The target is an inclusion body protein from Flavobacterium: MADVIVTLHVDTSKISEKNVDSCSNFGQEPGISNEDFSTLAKVGDTIIWKGVSSSTPETDIVNITKVHHHSGNNVFKEDNMKGHGHPEKVSAAVKKDTNGNHETYTLFFTVYNGEKKRGGQYHIDPKLAINP

The starting antibody Fv, numbered sequentially along each chain: VH: DVQLQESGPSLVKPSQTLSLTCSVTGDSITRIEWSWIRKFPGNRLEYMGYVNLNGNAKYNPSLKSRISITRDTSKNQYYLDLNSVTTEDTATYYCANKKGEYWGQGTLVTVSA VL: DIVLTQSPATLSVTPGNSVSLSCRASQSDSDIVHWYQQKSHESPRLLIKYNTFRESGIPSRFSGSGSGTDFTLSINSVETEDFGMYFCQQEKNGLATFGGGTKLEIK

In silico complex, binder last:
């Protein structure tokens, strides 16, 4: 059993609803889009999603507010896992495998420049794959 | 630019199999998930099922013994087969990606003796 | 099975007025709804995804709200092009369910 950390890096100085993909990444290799980024885990692992500001880490906050797994074989207990804490992060135990096949989910987040909320809610649709 | 186009018969007799094709241009059908939806007379929408990134399908339980959704990656097409149709299967059939961003124009299929 | 109950079934409005369309889910664990518009002889058009996210190209007069079992589509200052059917949709275990729809018509 392991913790699998997924860190979303957000340029909180520039992000808007029109540029989420160019203003964010998961630390993946150049040329891999956020939509094609895939988190690998095993049954029994805990996946932890957290966000950080890449531009302004001392003052700006990235809250991971929800993870929605919308494949047919929900690998978590629920379809929706809500964020907790300050900054908000999502933690979910992996209950079922995908036999290593990639499935999609939606990551929701909010951004604060200091104490001021920047824009509304944002989303990215990456992938995961779960081995037994 | 992703575009979807349904094709197939407009008239099917009861007890036959309804077979439809969705042709996709502007993206690979292996990159995302694809659905079939139908609209009955009276404006009721029913989600029929989808095929996932790996070519595996999941179906509305109300249809599961009669429905098959498959794909052909070399033709960039995916398909609906609905067995043992009745007049209650008369509807406009739509293909769409699972997220509902792209829809075909819809094709009316009438099931009549 | 999820049941989505949309109300009212028909909503008559004078252009320029604002309206709210209701969608109520039989189960709270899905927590996410999408909203579609369908005009006569057209395919469904995604308006709002994930409760509140306006799809690209959708006018800012459309907004979504709600959580749990109660969801609302709001249209500020209805325009003549907005008349038609509106459907909410929810997913559970990867499969979608549509509401019965609300017809928005000119008063």
């Amino acid at each position: 059993m392991a913790d699998v950390i997924v860190t979303l890096h957000v340029d909180t100085s520039k992000i808007s609803e029109k540029n989420v993909d160019s203003c964010s990444n998961f630390g993946q290799e150049p040329g891999i889009s956020n939509e094609d980024f895939s988190t690998l885990a095993k049954v029994g692992d805990t996946i932890i999603w957290k966000g950080v500001s890449s531009s302004t880490p001392e003052t700006d906050i990235v809250n991971i507010t929800k993870v929605h797994h919308h494949s047919g074989n929900n690998v978590f207990k629920e379809d929706n896992m809500k964020g907790h804490g300050h900054p908000e992060k999502v933690s979910a135990a992996v209950k079922k495998d995908t036999n290593g096949n990639h499935e999609t989910y939606t990551l929701f987040f909010t951004v604060y420049n200091g104490e001021k909320k920047r824009g509304g809610q944002y989303h990215i649709d990456p992938k995961l794959a779960i081995n037994p | 630019d992703v575009q979807l186009q349904e094709s197939g018969p407009s008239l099917v007799k009861p007890s036959q199999t309804l077979s439809l094709t969705c042709s996709v241009t502007g993206d690979s059908i292996t990159r995302i998930e694809w659905s079939w939806i139908r609209k009955f007379p009276g404006n009721r929408l029913e989600y029929m099922g989808y095929v996932n990134l790996n070519g595996n399908a999941k179906y509305n339980p109300s249809l599961k013994s009669r429905i098959s959704i498959t794909r052909d990656t070399s033709k960039n097409q995916y398909y609906l087969d609905l067995n043992s149709v009745t007049t209650e299967d008369t509807a406009t059939y739509y293909c769409a990606n699972k997220k509902g961003e792209y829809w075909g124009q819809g094709t009316l299929v009438t099931v009549s003796a | 099975d999820i049941v989505l109950t949309q109300s009212p079934a028909t909503l008559s409005v004078t252009p320029g007025n604002s309206v709210s369309l209701s969608c109520r889910a039989s189960q709270s664990d899905s927590d996410i709804v999408h909203w579609y518009q369908q005009k006569s002889h057209e395919s469904p058009r995604l308006l709002i995804k994930y409760n509140t996210f306006r799809e690209s190209g959708i006018p800012s007069r459309f907004s979504g709200s709600g959580s749990g079992t109660d969801f609302t589509l709001s249209i500020n200052s209805v325009e003549t092009e907005d008349f038609g059917m509106y459907f909410c949709q929810q997913e559970k275990n990867g499969l979608a369910t549509f509401g019965g729809g609300t017809k928005l018509e000119i008063k």

All structures and effects here come from comparing computed models, and none is measured.

The first mutant, heavy-chain N54D with light-chain I32R, is compared with the starting design, and its predicted binding is far weaker. Originally, N54 in CDR-H2 rests against target N101, and I32 in CDR-L1 against target H68. Both mutations put charge at neutral contacts, which may be costly, but the mutant has no reliable pose to check.

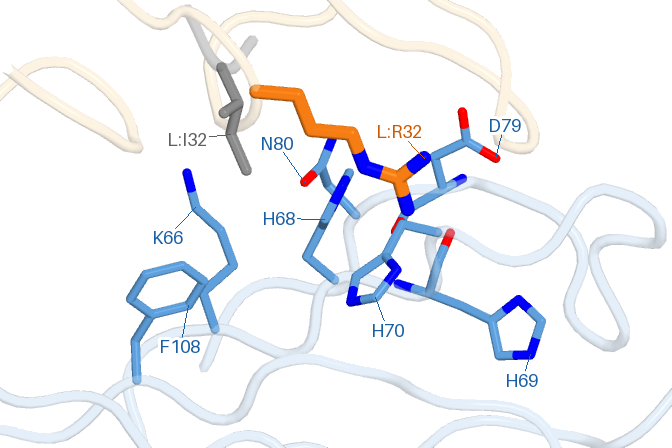
Light-chain I32R laid onto the earlier pose near target K66, H68 and F108, with the old side chain gray, the new one orange and target residues blue. Throughout, dashed lines are the polar contacts of just the one model drawn; some don't hold up in repeat predictions, and the text doesn't count them.

Heavy-chain L53Y with light-chain I32L comes out as affinity-lowering in the prediction. Y53 trades leucine's contact with target K127 for packing on N101 and E103, hydrogen-bonding to the latter. L32 keeps target H68 and adds K66, while light-chain D29 loses its backbone hydrogen bond to target N80. The added contacts apparently don't cover those losses.

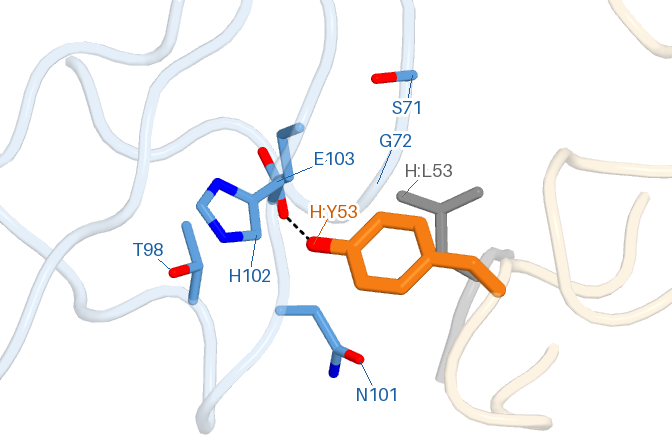
Heavy-chain L53Y near target N101, H102 and E103, with the old binder laid onto the new pose.

Introduce heavy-chain K99N and light-chain F53M, and you get a large decline in modelled binding. K99 in CDR-H3 normally forms a salt bridge with target D125, while F53 in CDR-L2 lies against target F108, Q121, Y122 and H123. No dependable pose emerges, so losing either the charge or the ring could be responsible.

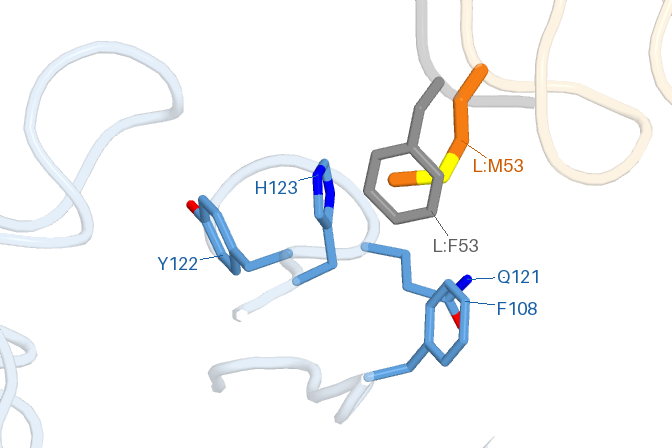
Light-chain F53M beside target F108, Q121, Y122 and H123.

Light-chain Y50I with N93S greatly weakens predicted binding. The baseline tyrosine hydrogen-bonds to target T106 and packs against it and F108, while N93 in CDR-L3 bonds through its backbone to target D79. Isoleucine cannot supply the tyrosine's hydrogen bond, but the mutant's placement is too uncertain to assign blame.

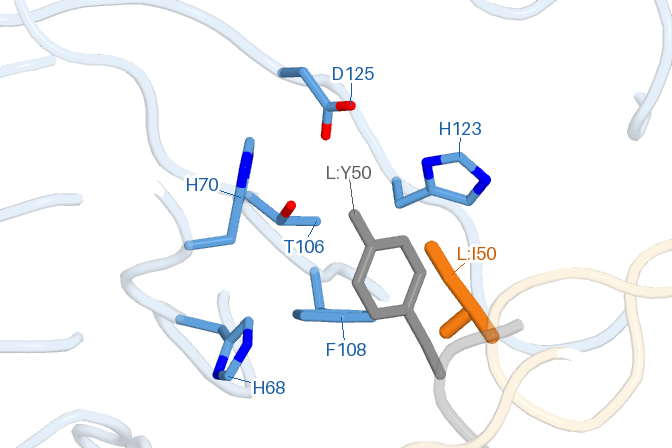
Light-chain Y50I near target T106, F108 and H123.

Set the light-chain S30G, D31N and F53Y mutant against the baseline, and its computed binding is inferior. Position 30's backbone hydrogen bond moves from target N80 to K66, and neutral N31 only grazes K66, where aspartate makes a salt bridge. Y53 retains just H123 of the target patch, perhaps because its hydroxyl fits poorly.

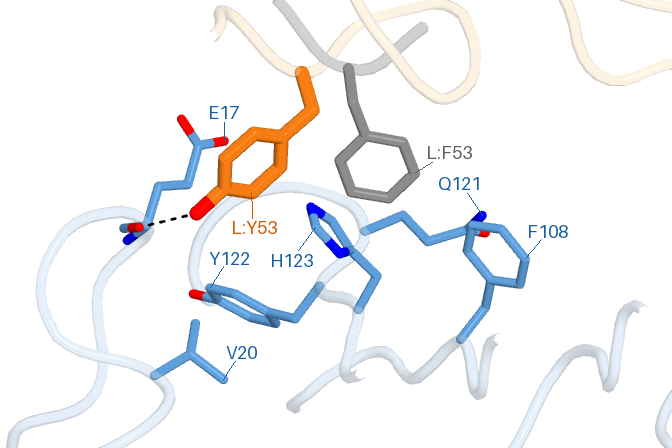
Light-chain F53Y with target F108, Q121, Y122 and H123.

Heavy-chain R31Q with N54T is predicted to be strongly affinity-lowering. R31 in CDR-H1 only brushes target K127, whereas N54 packs against target N101. That makes the shorter, branched threonine my suspect, though there is no trustworthy pose to confirm it.

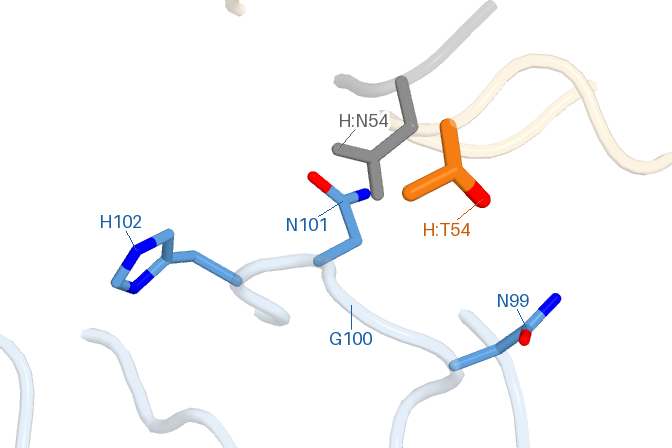
Heavy-chain N54T beside target N99, G100, N101 and H102.

Combine heavy-chain L53F with light-chain I32L and R54L, and predicted binding improves. F53 keeps target K127 and adds H102, while L32 now spans target H68 and F108, plausibly a good hydrophobic fit against the rings. Heavy-chain N52, N54 and N56 gain hydrogen bonds to target G100 or N101. Light-chain position 54 has no lasting contact either way. I32L also appears in the weaker L53Y mutant, so it guarantees nothing by itself. All three mutations enter the baseline.

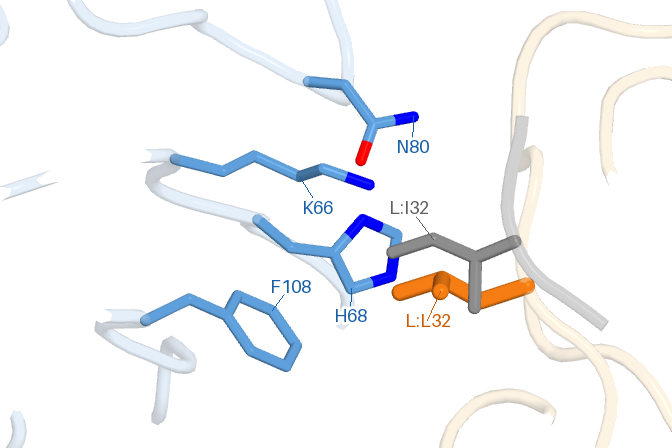
Light-chain I32L among target K66, H68, N80 and F108.

Heavy-chain I32R with N52Q strengthens modelled binding further. Q52 keeps the hydrogen bond to target N101 and also packs against it, presumably through its extra length. R32 just reaches target E35, where isoleucine has no stable contact. Heavy-chain N54 shifts its hydrogen bonds from target G100 and H102 to N101, and heavy-chain N56 lets go of N101. Both mutations carry forward.

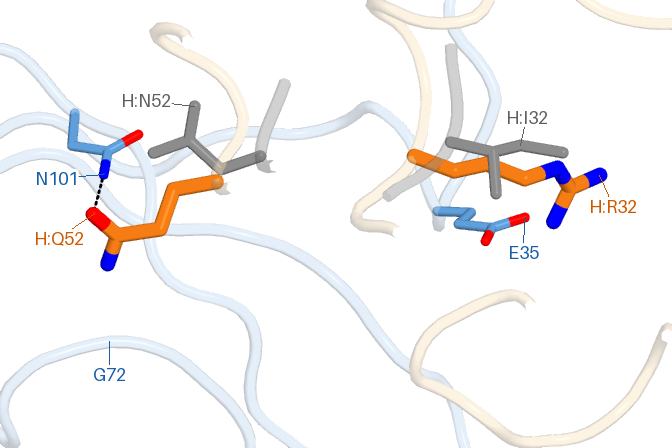
Heavy-chain N52Q and I32R with target E35, G72 and N101.

Next, heavy-chain Q52Y with K98W is compared with this baseline, and its predicted binding is poorer. Y52 packs against target G72 and N101 but loses glutamine's hydrogen bond. W98 keeps target S71 and adds H70, which heavy-chain K99 stops touching. Extra aromatic surface doesn't seem to compensate for the polar groups it replaces.

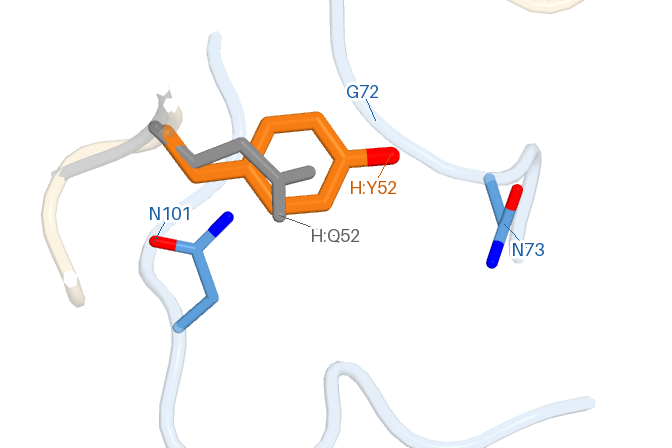
Heavy-chain Q52Y near target G72, N73 and N101.

Heavy-chain E33K with N54D is modelled as sharply affinity-lowering. In the baseline, E33 hydrogen-bonds to target S71, and N54 both packs against and bonds to target N101. Lysine reverses a charge, and aspartate removes a side-chain hydrogen-bond donor. Either could matter, and the mutant can't be placed with confidence.

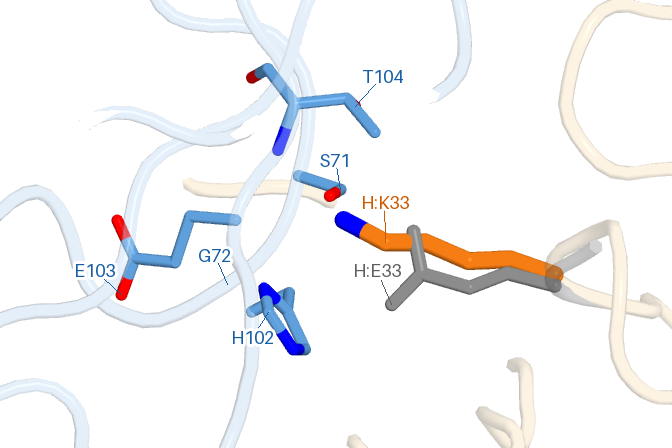
Heavy-chain E33K laid onto the earlier pose near target S71, G72 and H102.

Introduce heavy-chain K58L and light-chain Y50N, and the result is better predicted binding. L58 still packs against target G72 but gives up lysine's hydrogen bonds to G72 and N73. The smaller N50 leaves target T106, keeps F108 and hydrogen-bonds to H123, which light-chain framework residue K49 now also touches. Better engagement of H123 may outweigh the lost bonds, though the contacts don't settle it. This pair joins the baseline.

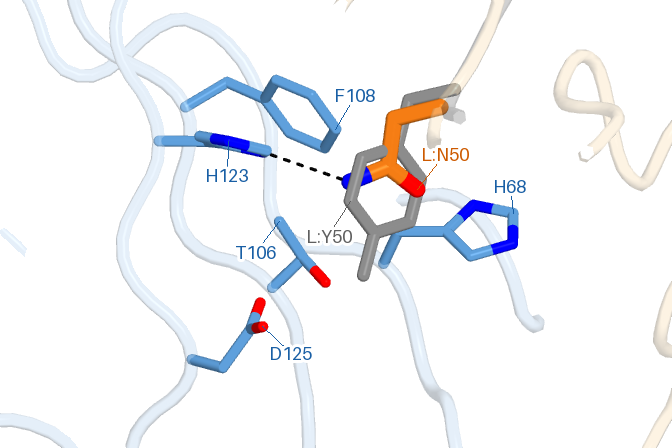
Light-chain Y50N with target T106, F108 and H123.

Heavy-chain Q52G and N54L with light-chain N93S greatly weaken computed binding. G52 loses steady contact with the target, and L54 still packs against target G100 and N101 but bonds to neither. S93 keeps the backbone bond to target D79 and drops the bond to N74. Removing three amides likely costs too many hydrogen bonds.

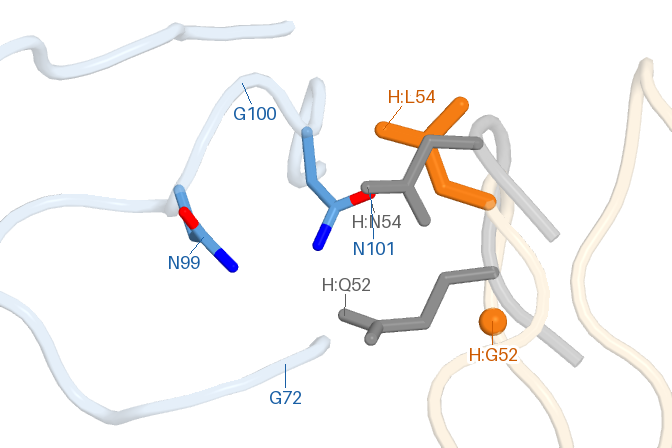
Heavy-chain N54L and Q52G near target G72, G100 and N101.

Against the baseline, the light-chain K49H, F53L and N93Y mutant is predicted to bind far worse. H49 only skims target H123 and D125, L53 holds H123 alone, and light-chain N50 loses its bond to that histidine. Y93 packs against target N74 and D79 but no longer bonds to N74. The thinner coverage around H123 is a plausible cause.

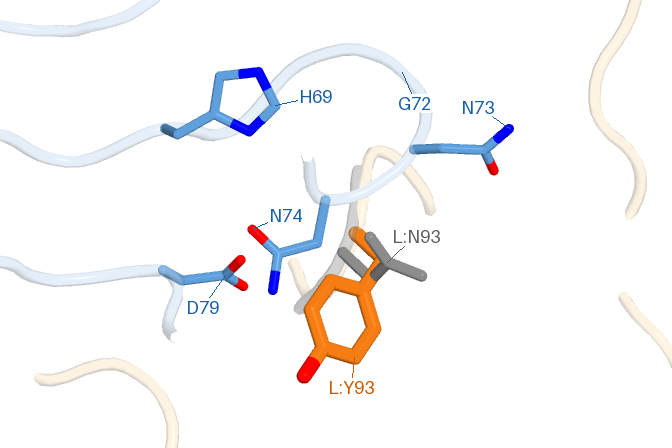
Light-chain N93Y beside target N73, N74 and D79.

Heavy-chain Q52H with light-chain F53Q also ranks as heavily affinity-lowering in the model. Histidine replaces the flexible amide that bonds to target N101, and glutamine replaces the ring covering the target's F108 patch. With no convincing pose, I can only note that every mutant replacing light-chain F53 fares worse.

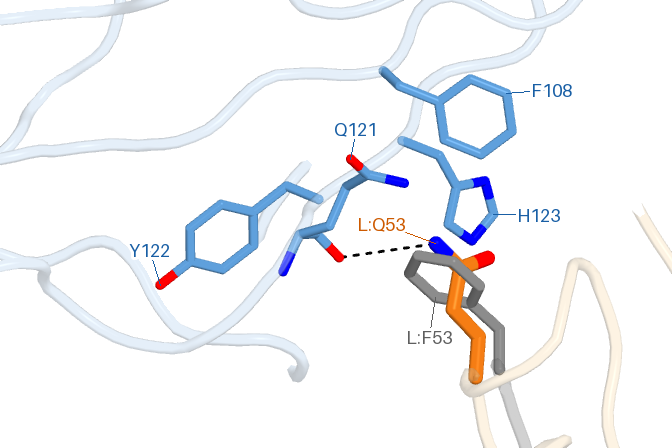
Light-chain F53Q near target F108, Q121, Y122 and H123.

Make heavy-chain Q52M with the light-chain reversion N50Y, and you get essentially no shift in predicted binding. M52 packs against target N101 without a hydrogen bond. Y50 regains target T106 and swaps its H123 bond for packing. The effects may cancel, or both may be small, so neither glutamine nor asparagine looks indispensable here. The baseline stands.

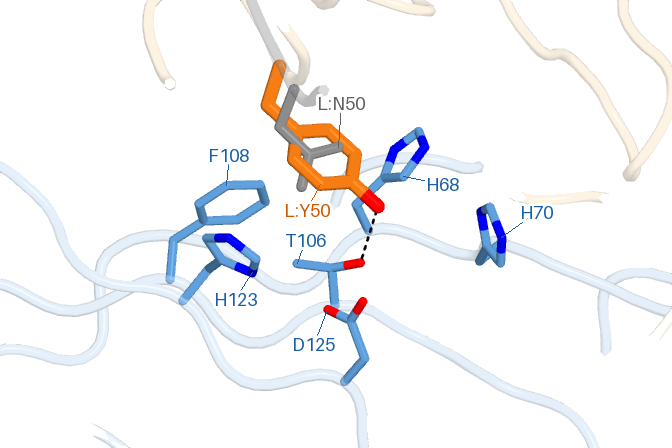
Light-chain N50Y with target T106, F108 and H123.

The best design, predicted to bind far better than the start and with a confident pose, carries heavy-chain I32R, N52Q, L53F and K58L plus light-chain I32L, Y50N and R54L: VH: DVQLQESGPSLVKPSQTLSLTCSVTGDSITRREWSWIRKFPGNRLEYMGYVQFNGNALYNPSLKSRISITRDTSKNQYYLDLNSVTTEDTATYYCANKKGEYWGQGTLVTVSA VL: DIVLTQSPATLSVTPGNSVSLSCRASQSDSDLVHWYQQKSHESPRLLIKNNTFLESGIPSRFSGSGSGTDFTLSINSVETEDFGMYFCQQEKNGLATFGGGTKLEIK

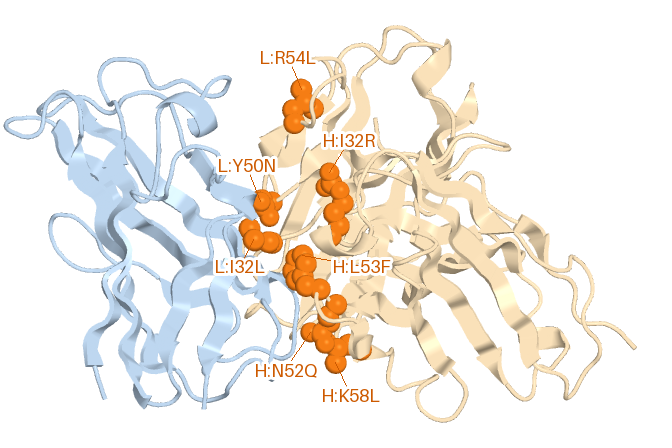
The final complex, with the target pale blue, the binder pale orange and side chains that differ from the start as orange spheres.

The predictions favor amides facing the target's G100–N101 loop: asparagine at heavy-chain 54 and glutamine at 52, where methionine may also serve. Beside them, phenylalanine at heavy-chain 53 covers target H102, T104 and K127. The target surface around H68, F108 and H123 suits light-chain F53 and L32, with asparagine or tyrosine at 50. Complementary charges flank these patches: heavy-chain K99 with target E35 and D125, heavy-chain R31 with target D36, and light-chain D31 with target K66. Heavy-chain E33 and light-chain N93 add hydrogen bonds to target S71 and N74.

Since every mutant combines mutations, each single preference is an inference. On that footing, the models argue against replacing heavy-chain N54 or light-chain F53, neutralizing heavy-chain K99 or light-chain D31, putting a ring or glycine at heavy-chain 52, or adding charge at light-chain 32.